# Mutating a minibinder against a Peronospora transposase-like protein

The target is a Peronospora protein containing a hAT-like transposase RNase-H fold domain, and the binder is a 69-residue helical miniprotein.

Target sequence, possibly a single domain: MTATMDNFEQYHLDNKEWIKLEQVNRFLEPLEWATKIVCDDKYPTLSVVVPVYSYLWKSVDRIFREYDARHLEPVSRAMHKKLEKYVNKAFKQESNYFATILDPKFNIKWFRDSATWPRHFWTLGYTPEAIELRFGNEATKFQVQVENEDGDDPEFGGSPIADSQPLDPMDRLFSSATEREEVR

Starting binder: EEEEIEELEEEIKQFRKDFPKGHPRLVAAIVREDDKAFEAILSLIFELVLAAAARTFDIRRRLERRRRR

Computed backbone of the complex, before any changes:
């Protein structure tokens, strides 16, 4: 027998208890999904960082909004506060959301869809427009460094030796166009 | 309380197998109307998933760079 279902019936749950259980059940399913994404090697590493946090935010928000919001507000708020910390950390590491933009499954359209990218994060400054601007500015910065008025940009503006973490050898050796061509 | 947190950490590892049925402590918190326990348990599960994600992403990023060399 499954222990969880037996416990429910064993306790003779009333209607309000069933409602809470259903809300918990709905929340736990997104956690299972997130665990699969995090642990599965077939998904890219950096490009799913922000999407995973975004999905969990939406799941918490859904629990708060679908039902008796006052009973769940403390839970929702605590979880959202934790999520904000991780999202802010992720955006301090620009490679996280740059990877999401470069991933064809997500790209910038993913950030434009409030069903996938919560509007709360727009109020934190992570709007699609701001994300695109940061992405273009980083590319332009490296282009300007290397270009020096030649007009053509190398793969990016950083010198080959400027980044001690160029063990992203794809950045050093390959432009985004080259990587795109090989990824296909 | 601390014991419950540690047991929840292990229950998260079972998440993929018995989700959502594998959370008897959440059920007990609901039945007892213990809102503090309910909030703490859900918040702990949530934060453990976030921490695991951050660590896993870091590990996978290092492995991915080594493969490409």
């Amino acid at each position: 027998m499954t222990a969880t279902m037996d416990n429910f019936e064993q306790y003779h749950l009333d209607n309000k208890e069933w409602i809470k259980l259903e809300q918990v059940n709905r929340f736990l399913e997104p956690l299972e999904w997130a665990t699969k994404i995090v642990c599965d090697d077939k998904y890219p590493t950096l490009s799913v960082v922000v999407p995973v946090y975004s999905y969990l935010w939406k799941s918490v928000d859904r629990i708060f909004r679908e039902y008796d919001a006052r009973h769940l507000e403390p839970v929702s708020r605590a979880m959202h506060k934790k999520l904000e910390k991780y999202v802010n950390k992720a955006f301090k590491q620009e490679s996280n959301y740059f990877a999401t933009i470069l991933d064809p499954k997500f790209n910038i359209k993913w950030f434009r869809d409030s069903a996938t990218w919560p509007r709360h994060f727009w109020t934190l400054g992570y709007t699609p427009e701001a994300i695109e601007l940061r992405f273009g500015n980083e590319a332009t910065k490296f282009q300007v460094q290397v270009e020096n008025e030649d007009g053509d940009d190398p793969e990016f503006g950083g010198s080959p030796i400027a980044d001690s973490q160029p063990l992203d050898p794809m950045d050093r050796l390959f432009s985004s166009a080259t990587e795109r061509e090989e990824v296909r | 309380e601390e014991e419950e947190i540690e047991e929840l950490e292990e229950e998260i590892k079972q998440f993929r197998k018995d989700f959502p049925k594998g959370h008897p402590r959440l059920v007990a918190a609901i039945v007892r109307e213990d809102d503090k326990a309910f909030e703490a348990i859900l918040s702990l599960i949530f934060e453990l998933v976030l921490a695991a994600a951050a660590r896993t992403f870091d590990i996978r990023r290092r492995l991915e760079r080594r493969r490409r060399r």

The site is mostly helical. It includes the target's hydrophobic Val24, Leu28, Leu31, Val38 and Met79, along with charged residues such as Glu32, Asp41 and Lys82.

All structures and binding outcomes here are computed, not measured. Each step mutates the reference, meaning the best design so far. Initially that is the starting binder, which cannot be placed reliably on the target.

## Step 1: phenylalanine 15 to tyrosine

Is there any binding benefit from changing phenylalanine 15 to tyrosine?

Prediction: No benefit, no harm. The mutation adds a hydroxyl to a ring in the binder's first helix. Neither version docks convincingly, so the reference stays.

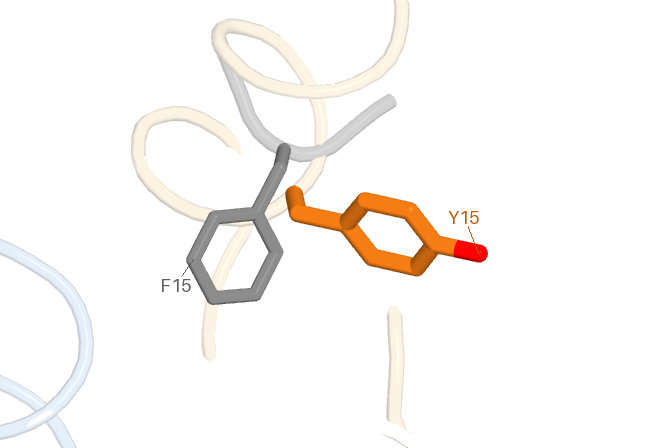
Phenylalanine 15 (gray, overlaid on the new pose) to tyrosine (orange), with no target residues (blue in other close-ups) near enough to draw. Each close-up shows one of several predicted models, with close polar atoms joined by dashes; the text goes by what most predictions agree on, which may be fewer bonds.

## Step 2: phenylalanine 15 to leucine

After changing phenylalanine 15 to leucine, does the binder bind more or less avidly?

Prediction: Apparently neither. A smaller, nonaromatic side chain leaves the binder's placement uncertain too, and phenylalanine remains.

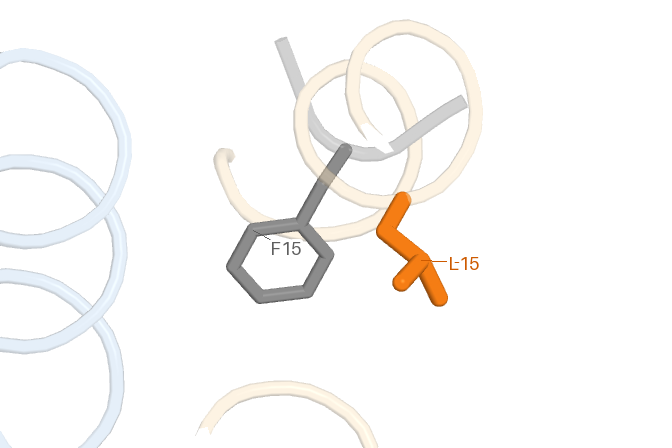
Phenylalanine 15 to leucine, overlaid on the new pose, with no target residue in drawing range.

## Step 3: valine 31 to tryptophan, arginine 60 to serine

What are valine 31 to tryptophan and arginine 60 to serine likely to do to binding?

Prediction: Likely nothing. The second helix gains bulk and the third loses a positive charge, but no dependable interface appears. Neither mutation is kept.

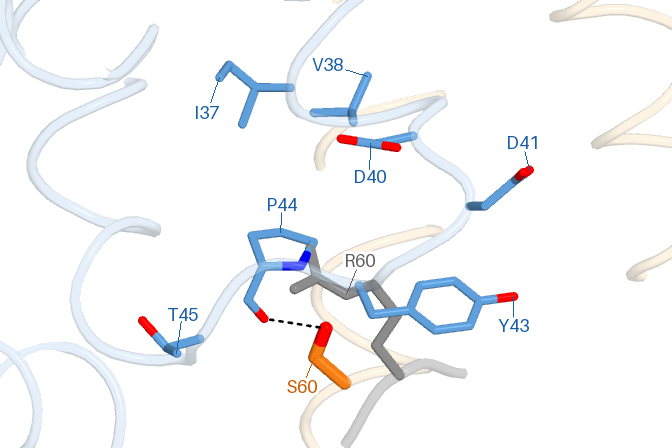
Arginine 60 to serine, near target Val38, Asp41 and Thr45.

## Step 4: alanine 52 to valine

Is alanine 52 to valine good or bad for binding?

Prediction: Neither good nor bad. With or without this branched side chain in the third helix, there are no trustworthy contacts to compare. Alanine stays.

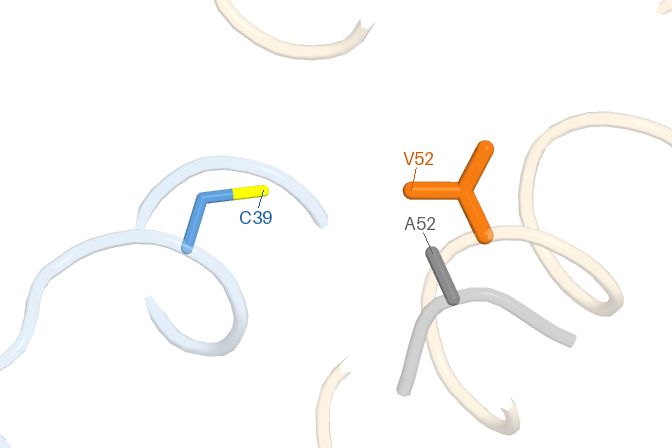
Alanine 52 to valine, beside target Cys39.

## Step 5: proline 20 to aspartate, phenylalanine 57 to isoleucine

Does binding gain anything from proline 20 to aspartate plus phenylalanine 57 to isoleucine?

Prediction: No real gain or loss. A loop trades rigidity for charge and the third helix loses a ring, yet the docking remains unresolved. The pair is set aside.

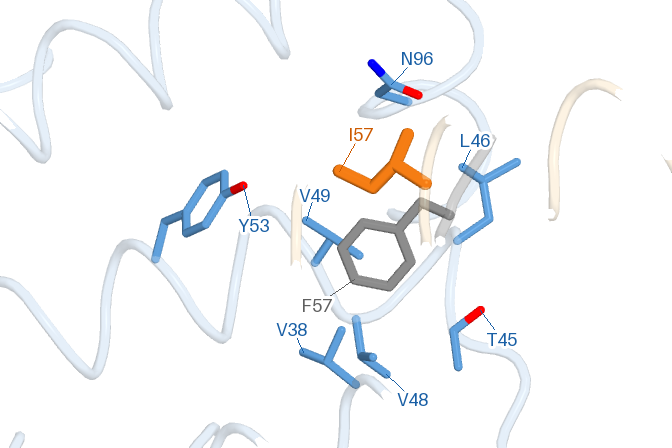
Phenylalanine 57 to isoleucine, among target Val38, Val49 and Tyr53.

## Step 6: valine 31 to lysine, leucine 42 to alanine

With valine 31 to lysine and leucine 42 to alanine, does the binder hold on more or less avidly?

Prediction: Far more avidly, it seems. The binder now has a credible position on the target. Lys31, in its second helix, hydrogen-bonds to the backbone of target His12, while Ala42, in its third, rests against target Val24.

The smaller alanine may let the helices approach closely, and lysine may suit the polar backbone of the target's loop. Neither mutation is tested alone, so the credit cannot be divided. Both enter the new reference.

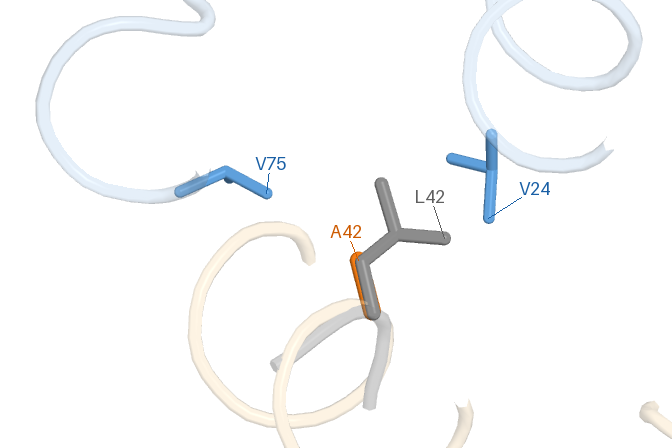
Leucine 42 to alanine, overlaid on the new pose, with target Val24 and Val75.

## Step 7: alanine 54 to glutamate

What is alanine 54 to glutamate likely to do to binding?

Prediction: Likely diminish it. Ala54, in the third helix, touches target Tyr86. Glutamate preserves that contact and adds a salt bridge to target Lys89, but the bridge may not repay the cost of stripping water from a charged group. The reference keeps alanine.

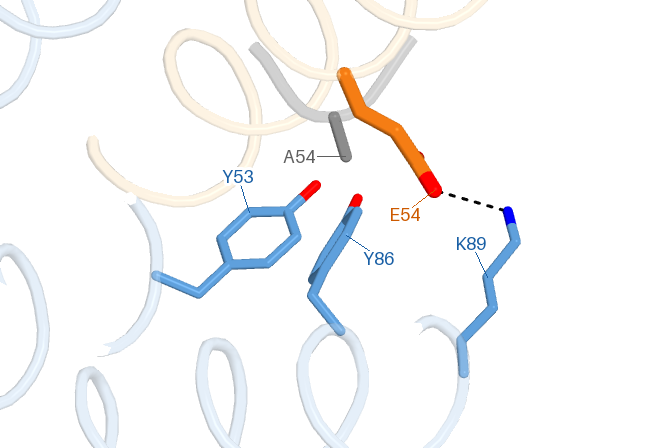
Alanine 54 to glutamate, with target Tyr53, Tyr86 and Lys89.

## Step 8: leucine 50 to threonine

Good or bad for binding: leucine 50 to threonine?

Prediction: Very bad. From the third helix, Leu50 nestles against target Leu31, Leu83 and Tyr86. With threonine, the binder no longer docks reliably. This shorter, polar residue probably underfills the hydrophobic patch, and it is also less suited to a helix. Leucine stays.

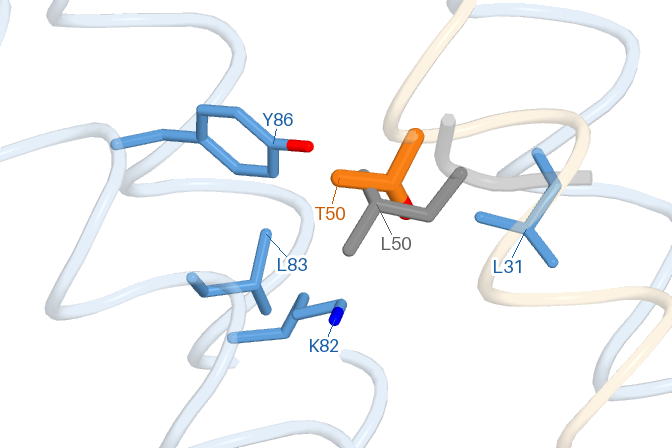
Leucine 50 to threonine, facing target Leu31, Leu83 and Tyr86.

## Step 9: phenylalanine 46 to proline

Any binding benefit from phenylalanine 46 to proline?

Prediction: None. It's a severe liability. Phe46 meets target Leu28, Leu31, Val60 and Met79, whereas the proline variant has no convincing placement. Proline removes both the aromatic ring and a backbone hydrogen-bond donor, so it may distort the third helix as well as leave a gap. It is discarded.

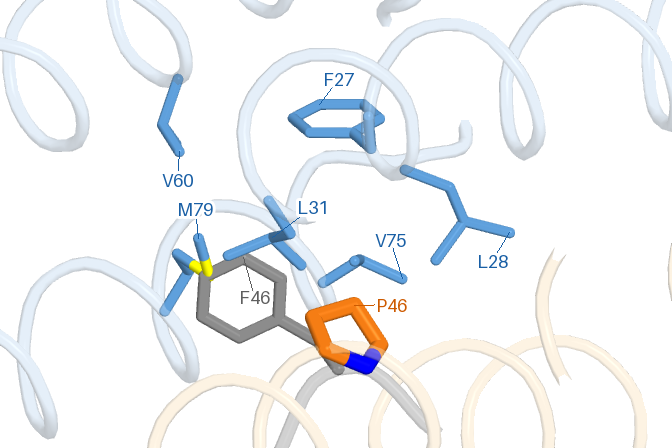
Phenylalanine 46 to proline, among target Leu28, Leu31, Val60 and Met79.

## Step 10: phenylalanine 46 to tyrosine

After phenylalanine 46 to tyrosine, is binding more or less avid?

Prediction: More avid, it seems. The ring still lies against target Leu28, Leu31 and Met79, though no longer Val60. Elsewhere, binder Arg16 gains a hydrogen bond to the backbone of target Asn25, binder Arg61 bonds to target Gln93, and binder Phe38 reaches target His71. Binder Asp35 loses its salt bridge to target Lys20.

The hydroxyl has no evident bonding partner, so the benefit may come from a shift in how the binder sits. Tyr46 joins the reference.

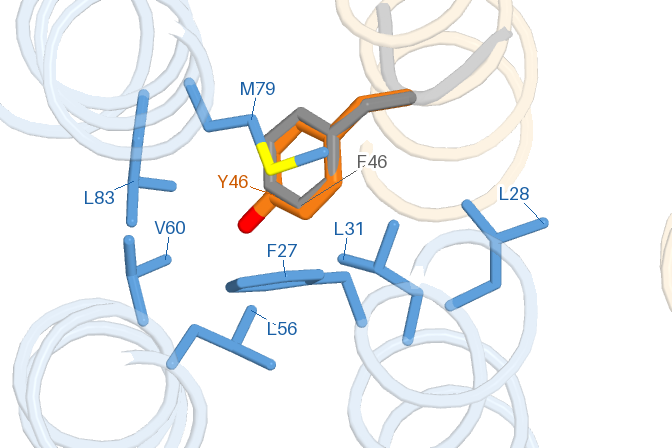
Phenylalanine 46 to tyrosine, with target Phe27, Leu28, Leu31 and Met79.

## Step 11: valine 49 to asparagine

How is valine 49 to asparagine likely to affect binding?

Prediction: It likely weakens it. Val49, in the third helix, covers target Leu28 and Leu31, but asparagine reaches only Leu28. Binder Tyr46 also loses touch with that leucine, while new contacts include binder Thr56 against target Cys39. A polar amide seems a poor match for this greasy surface, and valine is retained.

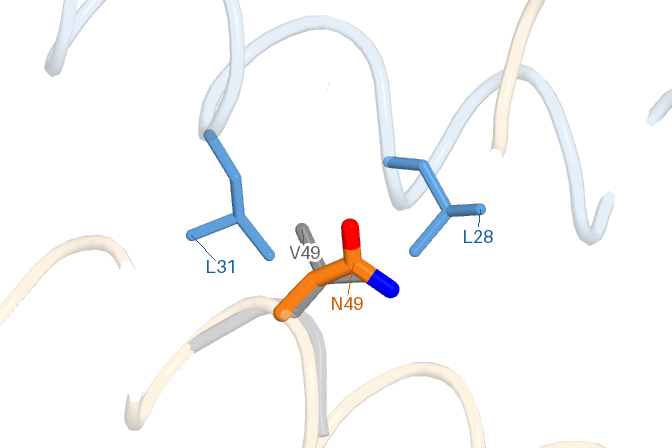
Valine 49 to asparagine, beside target Leu28 and Leu31.

## Step 12: phenylalanine 57 to isoleucine

On its own, is phenylalanine 57 to isoleucine good or bad for binding?

Prediction: Good. Phenylalanine contacts target Ala34, Thr35, Val38, Val52 and Tyr53. Isoleucine keeps only Val38 and Tyr53 and adds the target's Val49, while binder Arg61 loses a hydrogen bond to target Ser95. The compact side chain may simply fit more comfortably, and it is carried forward.

The same mutation brings no gain in step 5, perhaps because that binder lacks a settled interface, or because the accompanying aspartate offsets it.

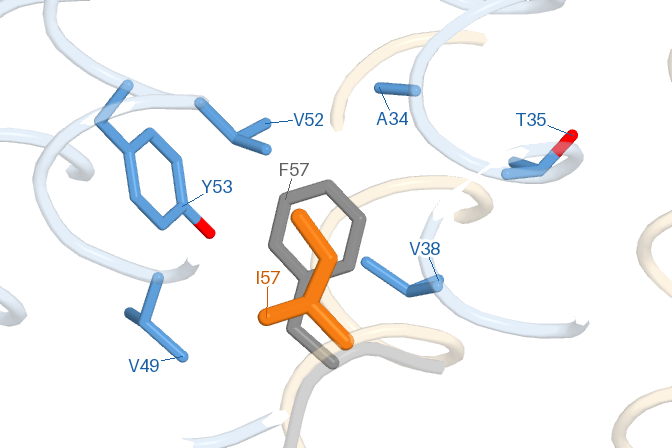
Phenylalanine 57 to isoleucine, with target Ala34, Thr35, Val38, Val49, Val52 and Tyr53.

## Step 13: glutamate 47 to aspartate

Does glutamate 47 to aspartate offer any binding benefit?

Prediction: No, it's a drawback. Glu47, in the third helix, forms salt bridges with target Lys82 and Lys85. Aspartate holds only Lys82, presumably because it has the same charge but less reach. Contacts also shift elsewhere, with binder Tyr46 leaving target Leu28. Glutamate stays.

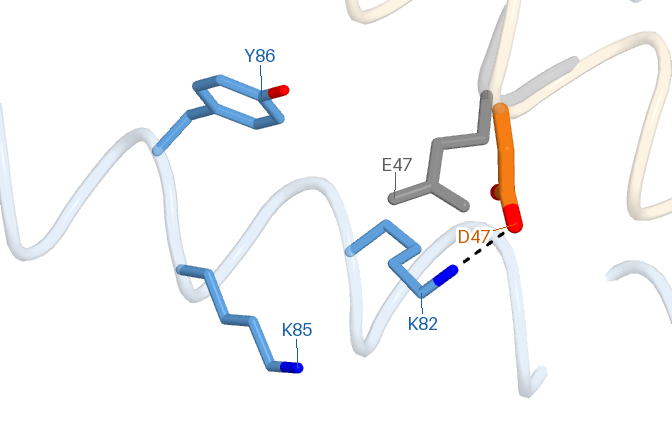
Glutamate 47 to aspartate, near target Lys82, Lys85 and Tyr86.

## Step 14: histidine 23 to tyrosine

Does histidine 23 to tyrosine make the binder bind more or less avidly?

Prediction: Much less avidly, it seems. His23 sits in a binder loop without a consistent target partner. Tyrosine finds target Phe8, but binder Arg16 loses a hydrogen bond to target Asn25 and its packing against Glu32, among other shifts. The larger ring may pull the binder out of position, though the contacts don't fully explain so large a drop. The reference is unchanged.

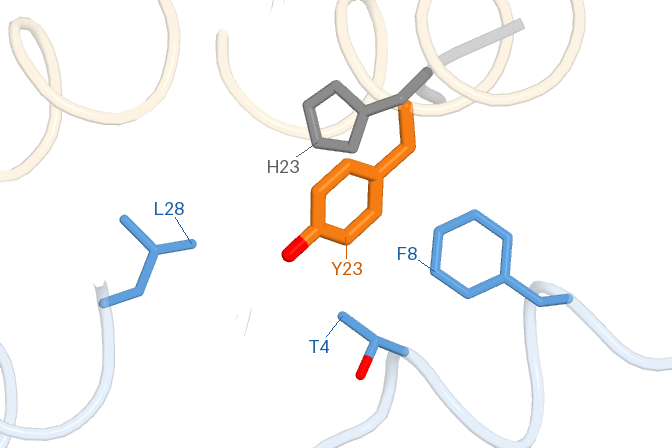
Histidine 23 to tyrosine, with target Thr4, Phe8 and Leu28.

## Step 15: arginine 60 to glutamine

What is arginine 60 to glutamine likely to do to binding?

Prediction: Likely reduce it. Arg60 forms a salt bridge with target Asp41 and hydrogen-bonds to the target's Thr45 and Val38 backbone. Glutamine merely leans on Thr45, apparently lacking the charge and length for this network, so arginine remains. Serine may seem harmless here in step 3 because that binder has no established interface to lose.

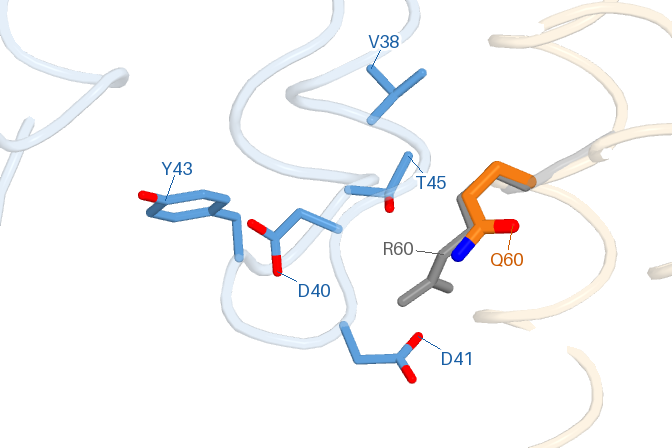
Arginine 60 to glutamine, with target Val38, Asp41 and Thr45.

## The resulting design

The best design comes from step 12 and is predicted to bind far better than the start. It carries valine 31 to lysine, leucine 42 to alanine, phenylalanine 46 to tyrosine and phenylalanine 57 to isoleucine.

Final binder: EEEEIEELEEEIKQFRKDFPKGHPRLVAAIKREDDKAFEAIASLIYELVLAAAARTIDIRRRLERRRRR

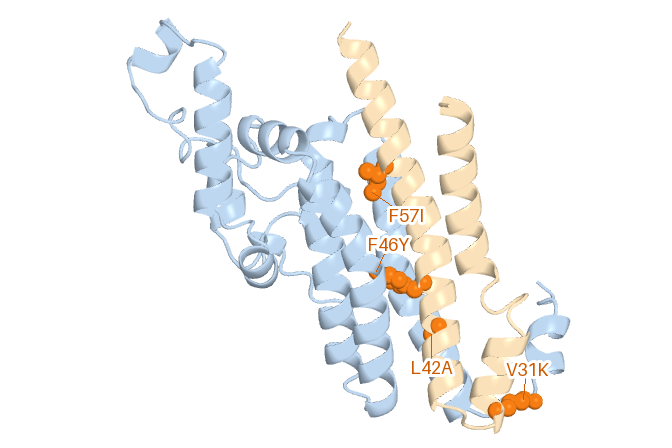
The final complex, with the target pale blue, the binder pale orange and the mutated side chains as orange spheres.

## What this target wants

The predictions favor a largely hydrophobic face on the binder's third helix. Tyr46, Val49 and Leu50 cover the patch around target Leu28 and Leu31, with a small alanine at binder position 54 and a compact isoleucine at 57. Binder Ala42 and Lys31 are favored as a pair.

Around that core, the models prefer long charged side chains: binder Glu47 for target Lys82 and Lys85, and binder Arg60 for target Asp41. Binder Arg16 adds links to target Asn25 and Glu32.

They disfavor polar replacements at binder positions 49, 50 and 54, proline at 46, shorter side chains at 47 and 60, and tyrosine at loop position 23, even when such changes create new contacts.